Client: A phenylalanine stands out among the charged residues of my target's last helix. The target is a DUF559 domain-containing protein, and I have a 94-residue minibinder for it.

Target sequence: MHIKWIRARRLRNEGTDAERRLWHYLRQRQLAGHKFRRQYPLAGYIVDFVCVPARLVIELDGGQHLDAIDYDRRRTEVLGREGYRVLRFWNDEVLLRTEDVVGEIFRVLEERSRA

Starting binder: SLAERNENLLKFILMFVKSEKHKAEVERLIEELRAAGDDAARIAEVMVKALYLVDRAGLSRRFRENMRDVARKMAREIREAGAGSELFEEYLRQ

In silico complex, binder last:
């Protein structure tokens, strides 16, 4: 089995695992009562997760190179025109530092909500 | 509501504290919050106790920093409402 084929399979598996890990914390209004939806059509894109009332989109990325960030700038700009803030996390960040990721999401929800 | 927001923060902390001792402490704070009703002084005591618990529960530095940002927002809201924010401000000075 060729090394690059093993790497590609691992990256696909990490993306699936990261999505499931994060959904575990977002589902069923567990995160401060906010309703998240996943794989949601928005502004011509399918976003990984969204809280519509807070206008917050969450995107998970599987790339291992820092240079991939520019690919998503257009997407962020389009969603921003619709009033959405976009948070991006690497898949390994979600898997290895889950509490940091969910804590940042919670903080941003608090910023965008009124008590 | 503010009561819902306060309870939701405690439930969020409960999701991430790891030891059975710390889980039990957060569960007790949730009970104390519910018992406080509209008593602003008791509510403030409970919420600040939970924030100190986060600082000593072995959670990551980034998690604690995110919670301090939440505490800053809570303190601003209390001040803008004309209520006493001293317990939160003391916590934030640490």
């Amino acid at each position: 089995m060729h090394i690059k084929w093993i790497r590609a399979r691992r990256l696909r598996n990490e993306g699936t695992d990261a999505e499931r890990r994060l959904w575990h914390y977002l589902r069923q209004r567990q995160l401060a009562g906010h309703k998240f939806r996943r794989q949601y059509p928005l502004a011509g894109y399918i976003v990984d997760f969204v809280c519509v009332p807070a206008r917050l989109v969450i995107e998970l990325d599987g790339g291992q190179h820092l240079d991939a960030i520019d690919y998503d700038r257009r997407r962020t700009e389009v969603l921003g025109r619709e009033g959405y803030r976009v948070l991006r996390f690497w898949n390994d960040e979600v898997l290895l530092r889950t509490e940091d990721v969910v804590g940042e999401i919670f903080r941003v929800l608090e910023e965008r909500s009124r008590a | 509501s503010l009561a819902e927001r306060n309870e939701n923060l405690l439930k969020f902390i409960l999701m991430f504290v790891k030891s059975e001792k710390h889980k039990a402490e957060v569960e007790r704070l949730i009970e104390e919050l519910r018992a406080a009703g509209d008593d602003a002084a008791r509510i403030a005591e409970v919420m600040v106790k939970a924030l100190y618990l986060v600082d000593r529960a072995g959670l990551s530095r980034r998690f604690r920093e995110n919670m301090r940002d939440v505490a800053r927002k809570m303190a601003r809201e209390i001040r803008e409402a004309g209520a006493g924010s001293e317990l939160f401000e003391e916590y934030l000075r640490q």

How do they meet?

Consultant: That residue is target F106, and binder L9, F12, M67 and V70 lie against it. The binder's helix 1 covers mostly nonpolar surface, while its helix 4 and the preceding loop face target E99, D100, E104, R107 and E110. Every structure and outcome we discuss is computed, with no measurement behind it.

Client: Take the binder replacements F63->Y + V70->N, both in helix 4.

Consultant: This mutant is far inferior by the score, so the start remains the incumbent, our best so far. Binder F63 rests on target E99, and binder V70 on target F106, R107 and E110. The mutant cannot be placed reliably, leaving its contacts unknown. Added polarity may spoil the packing, but neither replacement can be blamed alone.

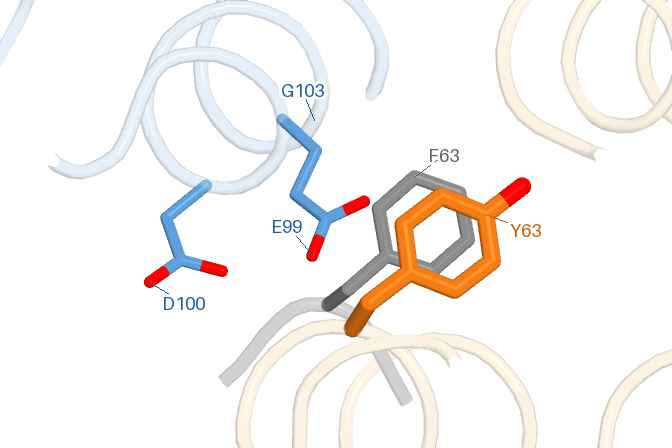
F63->Y, with the old side chain gray, the new one orange, and target E99, D100 and G103 blue. These views use one predicted model apiece and draw its polar contacts as dashes; some don't hold up in repeat predictions, and the text doesn't count them.

Client: What about M15->I in helix 1?

Consultant: The modelled interface deteriorates. Methionine leans on target Y25, and no dependable arrangement emerges with isoleucine. Perhaps the shorter, branched side chain cannot reach as far.

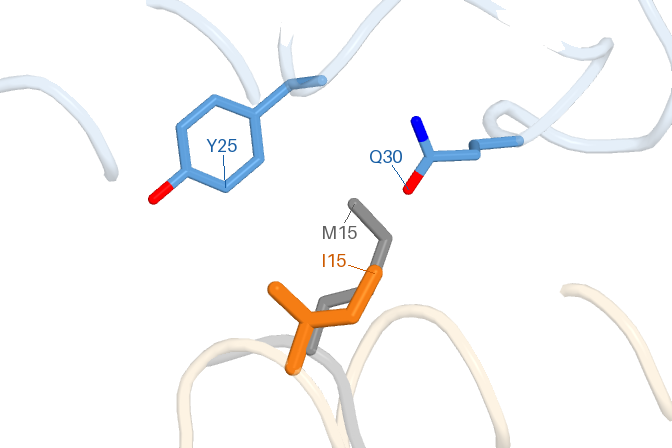
M15->I beside target Y25 and Q30.

Client: And S60->A, in the loop before helix 4?

Consultant: That is predicted to weaken binding. The serine hydrogen-bonds to target E99 and D100, and its backbone also bonds to E99. The mutant's placement is uncertain, but alanine has no hydroxyl to offer those carboxylates, which is a plausible cost.

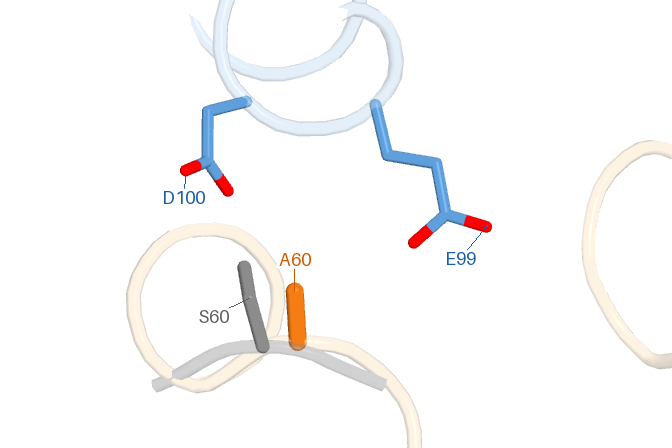
S60->A with target E99 and D100.

Client: How does F16->H fare in helix 1?

Consultant: It is inferior by the score. The phenylalanine packs against target Y25, E99 and V102. Histidine gives no trustworthy model, though its more polar ring may be a poor match for the tyrosine and valine.

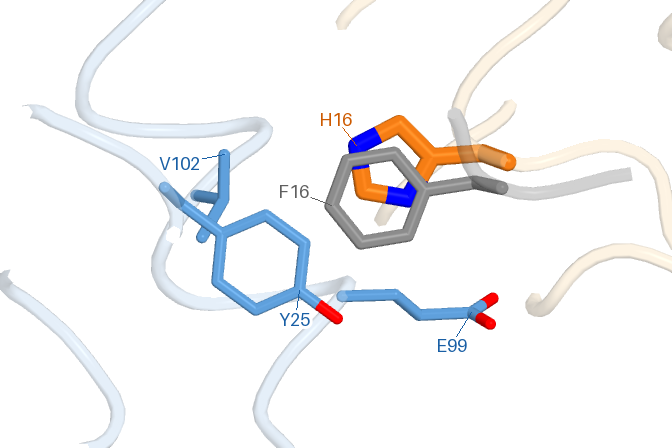
F16->H near target Y25, E99 and V102.

Client: One helical turn back, F12->W?

Consultant: The modelled interface deteriorates sharply. Binder F12 nestles among target L31, V102, G103 and F106, where the glycine leaves room for a ring. Tryptophan may be too bulky, although there is no reliable complex to confirm it.

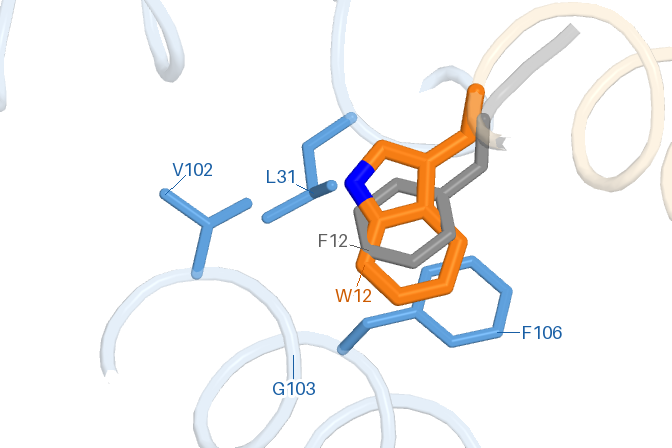
F12->W among target L31, V102, G103 and F106.

Client: What does F16->M do?

Consultant: It is predicted to strengthen binding, and this mutant becomes the incumbent. Methionine keeps the contacts with target Y25, E99 and V102, while binder S60 gains packing against target E99. A flexible nonpolar chain probably settles here more easily than either the phenylalanine or the histidine ring.

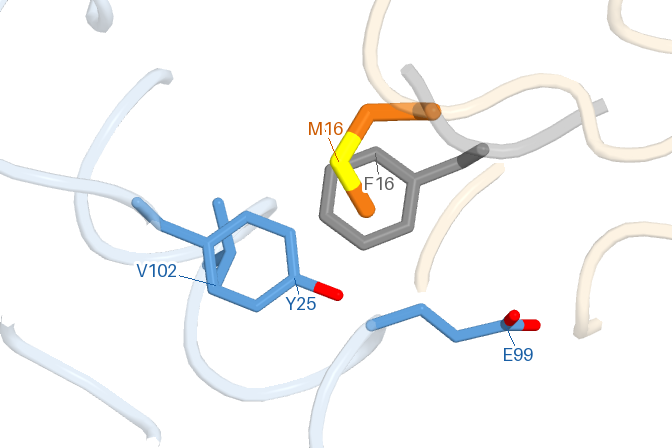
F16->M near target Y25, E99 and V102.

Client: Building on that, F12->V + V70->N?

Consultant: By the score, that is far inferior. In the incumbent, binder F12 meets target L31, V102 and F106, and binder V70 meets target F106, R107 and E110. The mutant has no convincing placement. It may uncover target F106 from both sides, but the two effects cannot be separated.

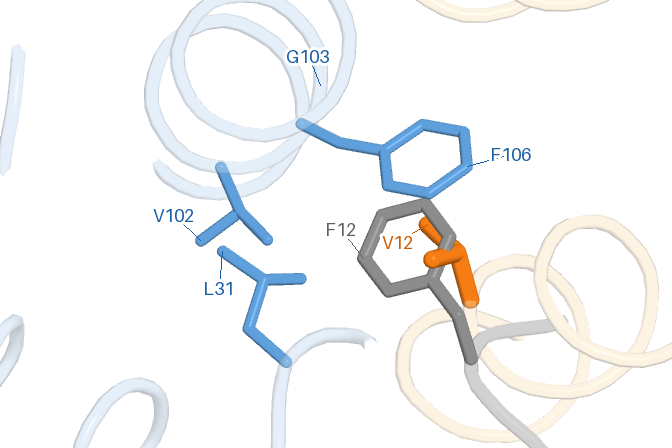
F12->V with target L31, V102, G103 and F106.

Client: How about F12->L + F63->S?

Consultant: Binding is predicted to weaken greatly. Two binder rings go at once, one from target L31, V102 and F106, the other from target E99 and G103. The new contacts are unresolved, and lost packing at either position could be responsible.

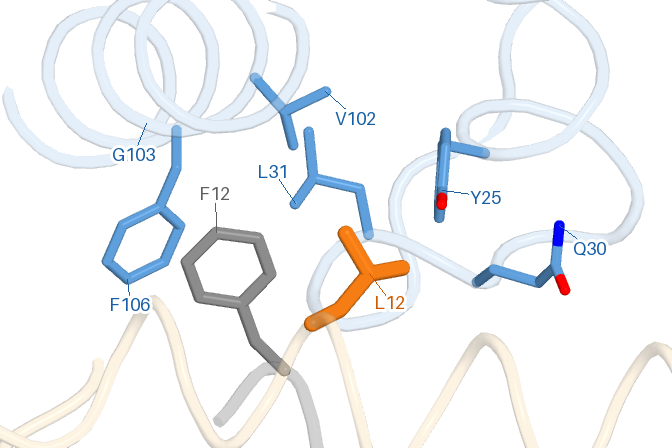
F12->L with target Y25, Q30, L31, V102, G103 and F106.

Client: And N8->T + S60->Y, in helix 1 and the loop?

Consultant: The modelled interface deteriorates badly. Binder N8 touches target A32 and hydrogen-bonds to its backbone, while binder S60 bonds to target E99 and D100. Threonine might fall short, or tyrosine might crowd the loop. Without a credible structure, both remain guesses.

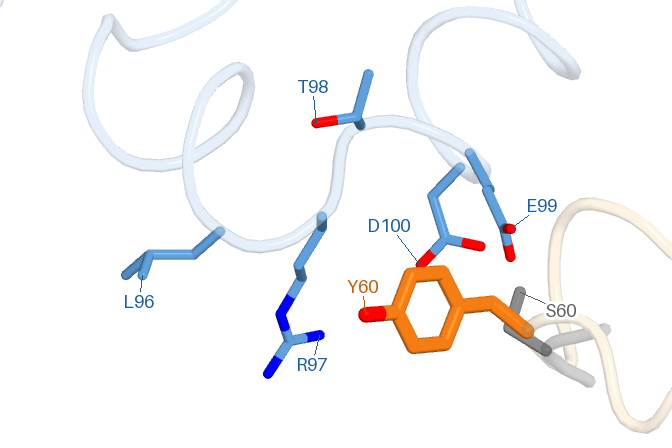
S60->Y beside target L96, R97, T98, E99 and D100.

Client: What happens with M16->F + R56->K?

Consultant: This mutant is far inferior by the score. The restored phenylalanine touches target Y25, E99 and V102, as methionine does. Binder F12 gains target G103, and binder M15 loses target Q30. Binder position 56, in helix 3, has no lasting target contact with either side chain. Giving up methionine probably explains some of the drop, but the contacts do not account for its size.

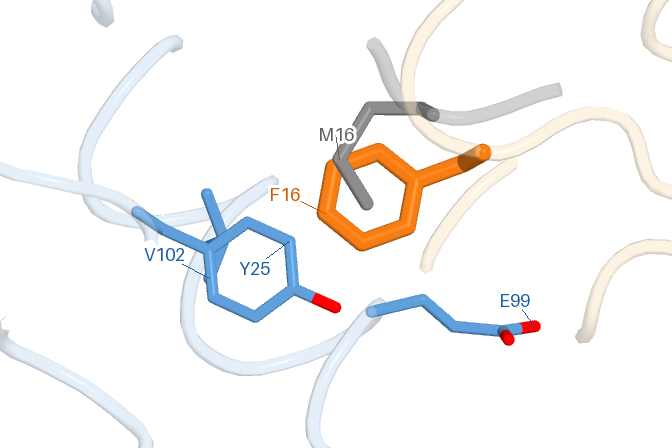
M16->F near target Y25, E99 and V102.

Client: F12->M on its own?

Consultant: It is predicted to weaken binding considerably. The ring's packing on target L31, V102 and F106 gives way to an uncertain placement. Since tryptophan also fares poorly alone, I infer that this spot favors phenylalanine's particular size and shape, beyond just nonpolar character.

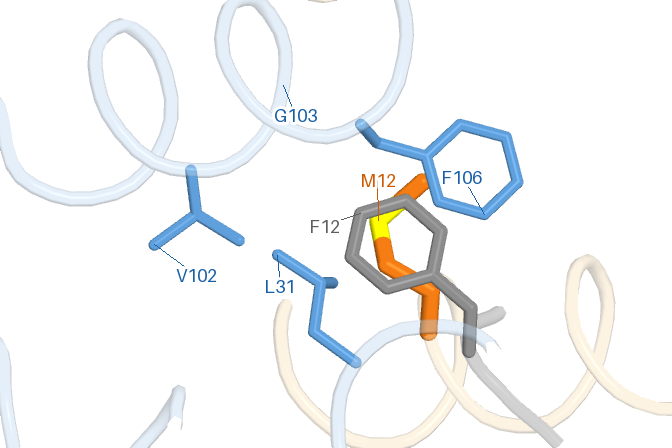
F12->M among target L31, V102, G103 and F106.

Client: What of F12->L + S60->N?

Consultant: The modelled interface deteriorates severely. Leucine removes the ring lying on target L31, V102 and F106, and asparagine alters the group bonding to target E99 and D100. No clear complex emerges. Neither replacement appears alone, so their shares are unknown.

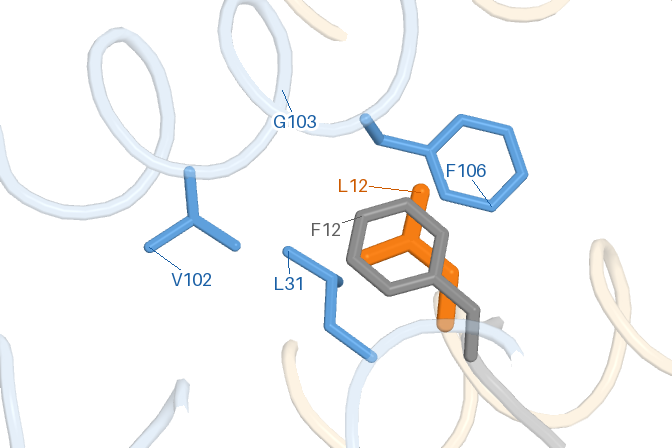
F12->L beside target L31, V102, G103 and F106.

Client: Consider S1->M + N66->Y, at the binder's tip and in helix 4.

Consultant: That pair is far inferior by the score. Binder S1 only grazes target A115, whereas binder N66 fits against target G103, E104 and R107 and hydrogen-bonds to that arginine. Tyrosine could be too large there, but the mutant's geometry is unsettled and nothing isolates that replacement.

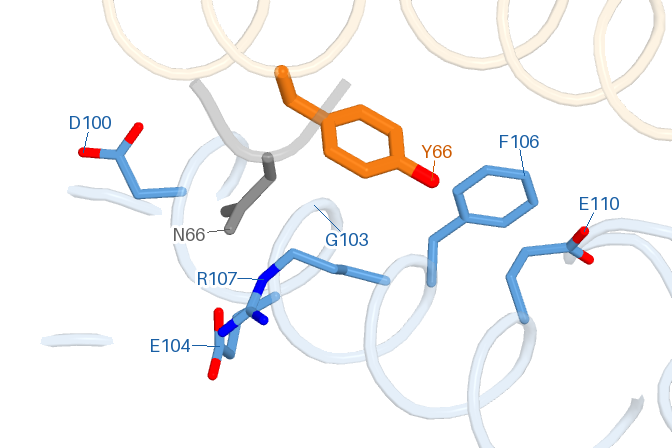
N66->Y with target D100, G103, E104, F106, R107 and E110.

Client: And L59->F, in the loop before helix 4?

Consultant: The modelled interface improves greatly, making this the incumbent, with F16->M retained. Leucine hardly reaches target E99, while phenylalanine packs against it, presumably along the glutamate's methylene groups. Binder S60 loses both hydrogen bonds to target E99, and binder N8 loses its bond to the backbone of target A32. The added packing seems to outweigh those losses.

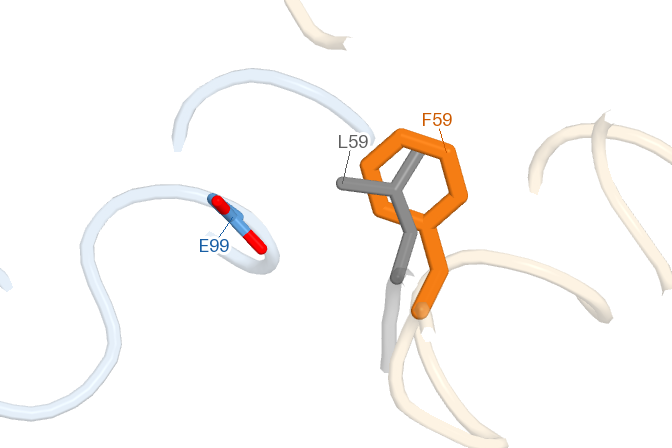
L59->F next to target E99.

Client: From there, R62->K in helix 4?

Consultant: Predicted binding is essentially unchanged, and the incumbent stays. Either side chain rests on target D100 and forms a salt bridge with target E104, suggesting that either positive group serves. Binder S60 regains its backbone bond to target E99, without evident benefit.

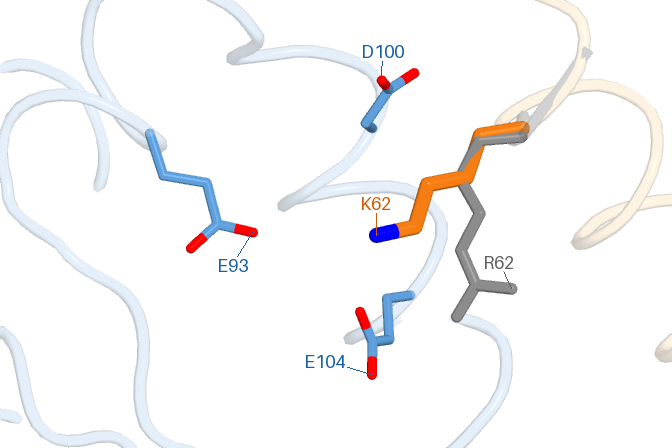
R62->K with target E93, D100 and E104.

Client: Farther along that helix, E77->Q?

Consultant: It is about level by the score and is not carried forward. Glutamate has no persistent target contact, and glutamine merely brushes target A115. Binder S60 recovers its backbone bond to target E99, while binder F59 loses its packing there. Position 77 may be too peripheral to matter much.

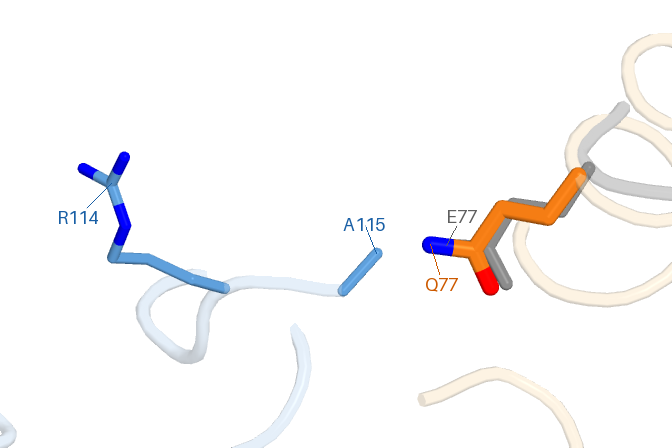
E77->Q near target R114 and A115.

Client: What about A3->P + D69->A, in helices 1 and 4?

Consultant: This mutant is superior by the score and becomes the incumbent. Binder position 3 makes no steady target contact before or after. At binder position 69, both side chains pack against target R107, and the starting design's salt bridge there is already absent before the replacement. Alanine generally favors a helix more than aspartate does, and proline can suit a helix's first turn. Either might help, but the contacts do not explain the gain.

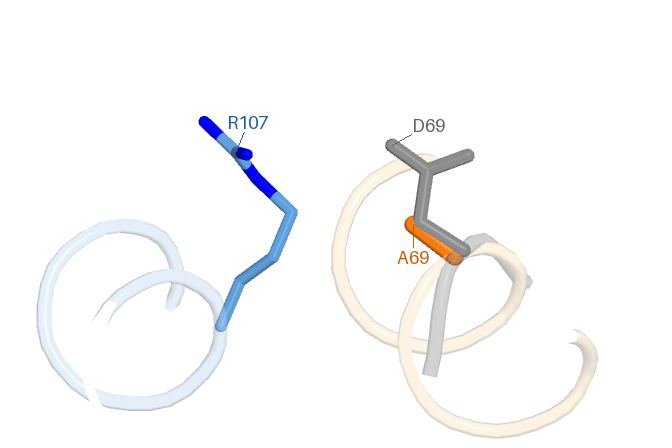
D69->A beside target R107.

Client: Which design is best overall?

Consultant: The one carrying A3->P + F16->M + L59->F + D69->A. It is far superior to the start by the score, and its interface is predicted with confidence.

Its sequence is: SLPERNENLLKFILMMVKSEKHKAEVERLIEELRAAGDDAARIAEVMVKALYLVDRAGFSRRFRENMRAVARKMAREIREAGAGSELFEEYLRQ

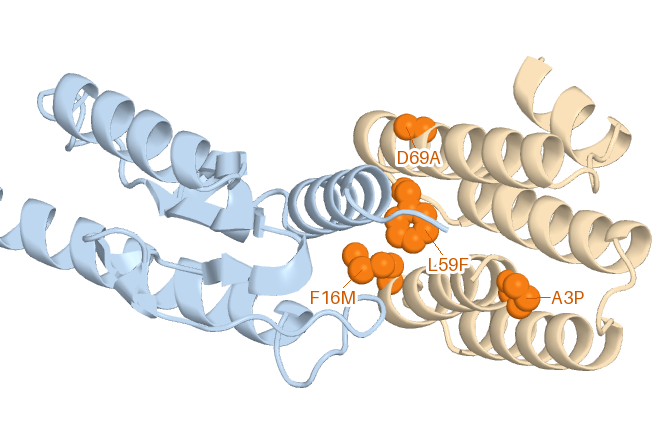
The whole final complex, with the target pale blue, the binder pale orange, and side chains that differ from the start as orange spheres.

Client: So what does this target want from a binder?

Consultant: The predictions favor well-fitted nonpolar side chains on binder helix 1: L9 against target F106, phenylalanine at 12 among target L31, V102, G103 and F106, and flexible methionines at 15 and 16, near target Q30 and Y25 respectively. In the binder's loop, they favor phenylalanine at 59 against target E99 and serine at 60 bonding to target D100.

On binder helix 4, the best model has a positive residue at 62 for target E104, F63 over target E99 and G103, N66 and A69 against target R107, and V70 on target F106. Binder R5 and K18 add salt bridges to target E110 and E99, though no mutant probes them.

The predictions argue against replacing binder F12, and against isoleucine at 15, histidine at 16 or alanine at 60. Polar replacements at 63 or 70 and tyrosine at 60 or 66 also look unfavorable, although that evidence comes only from paired changes.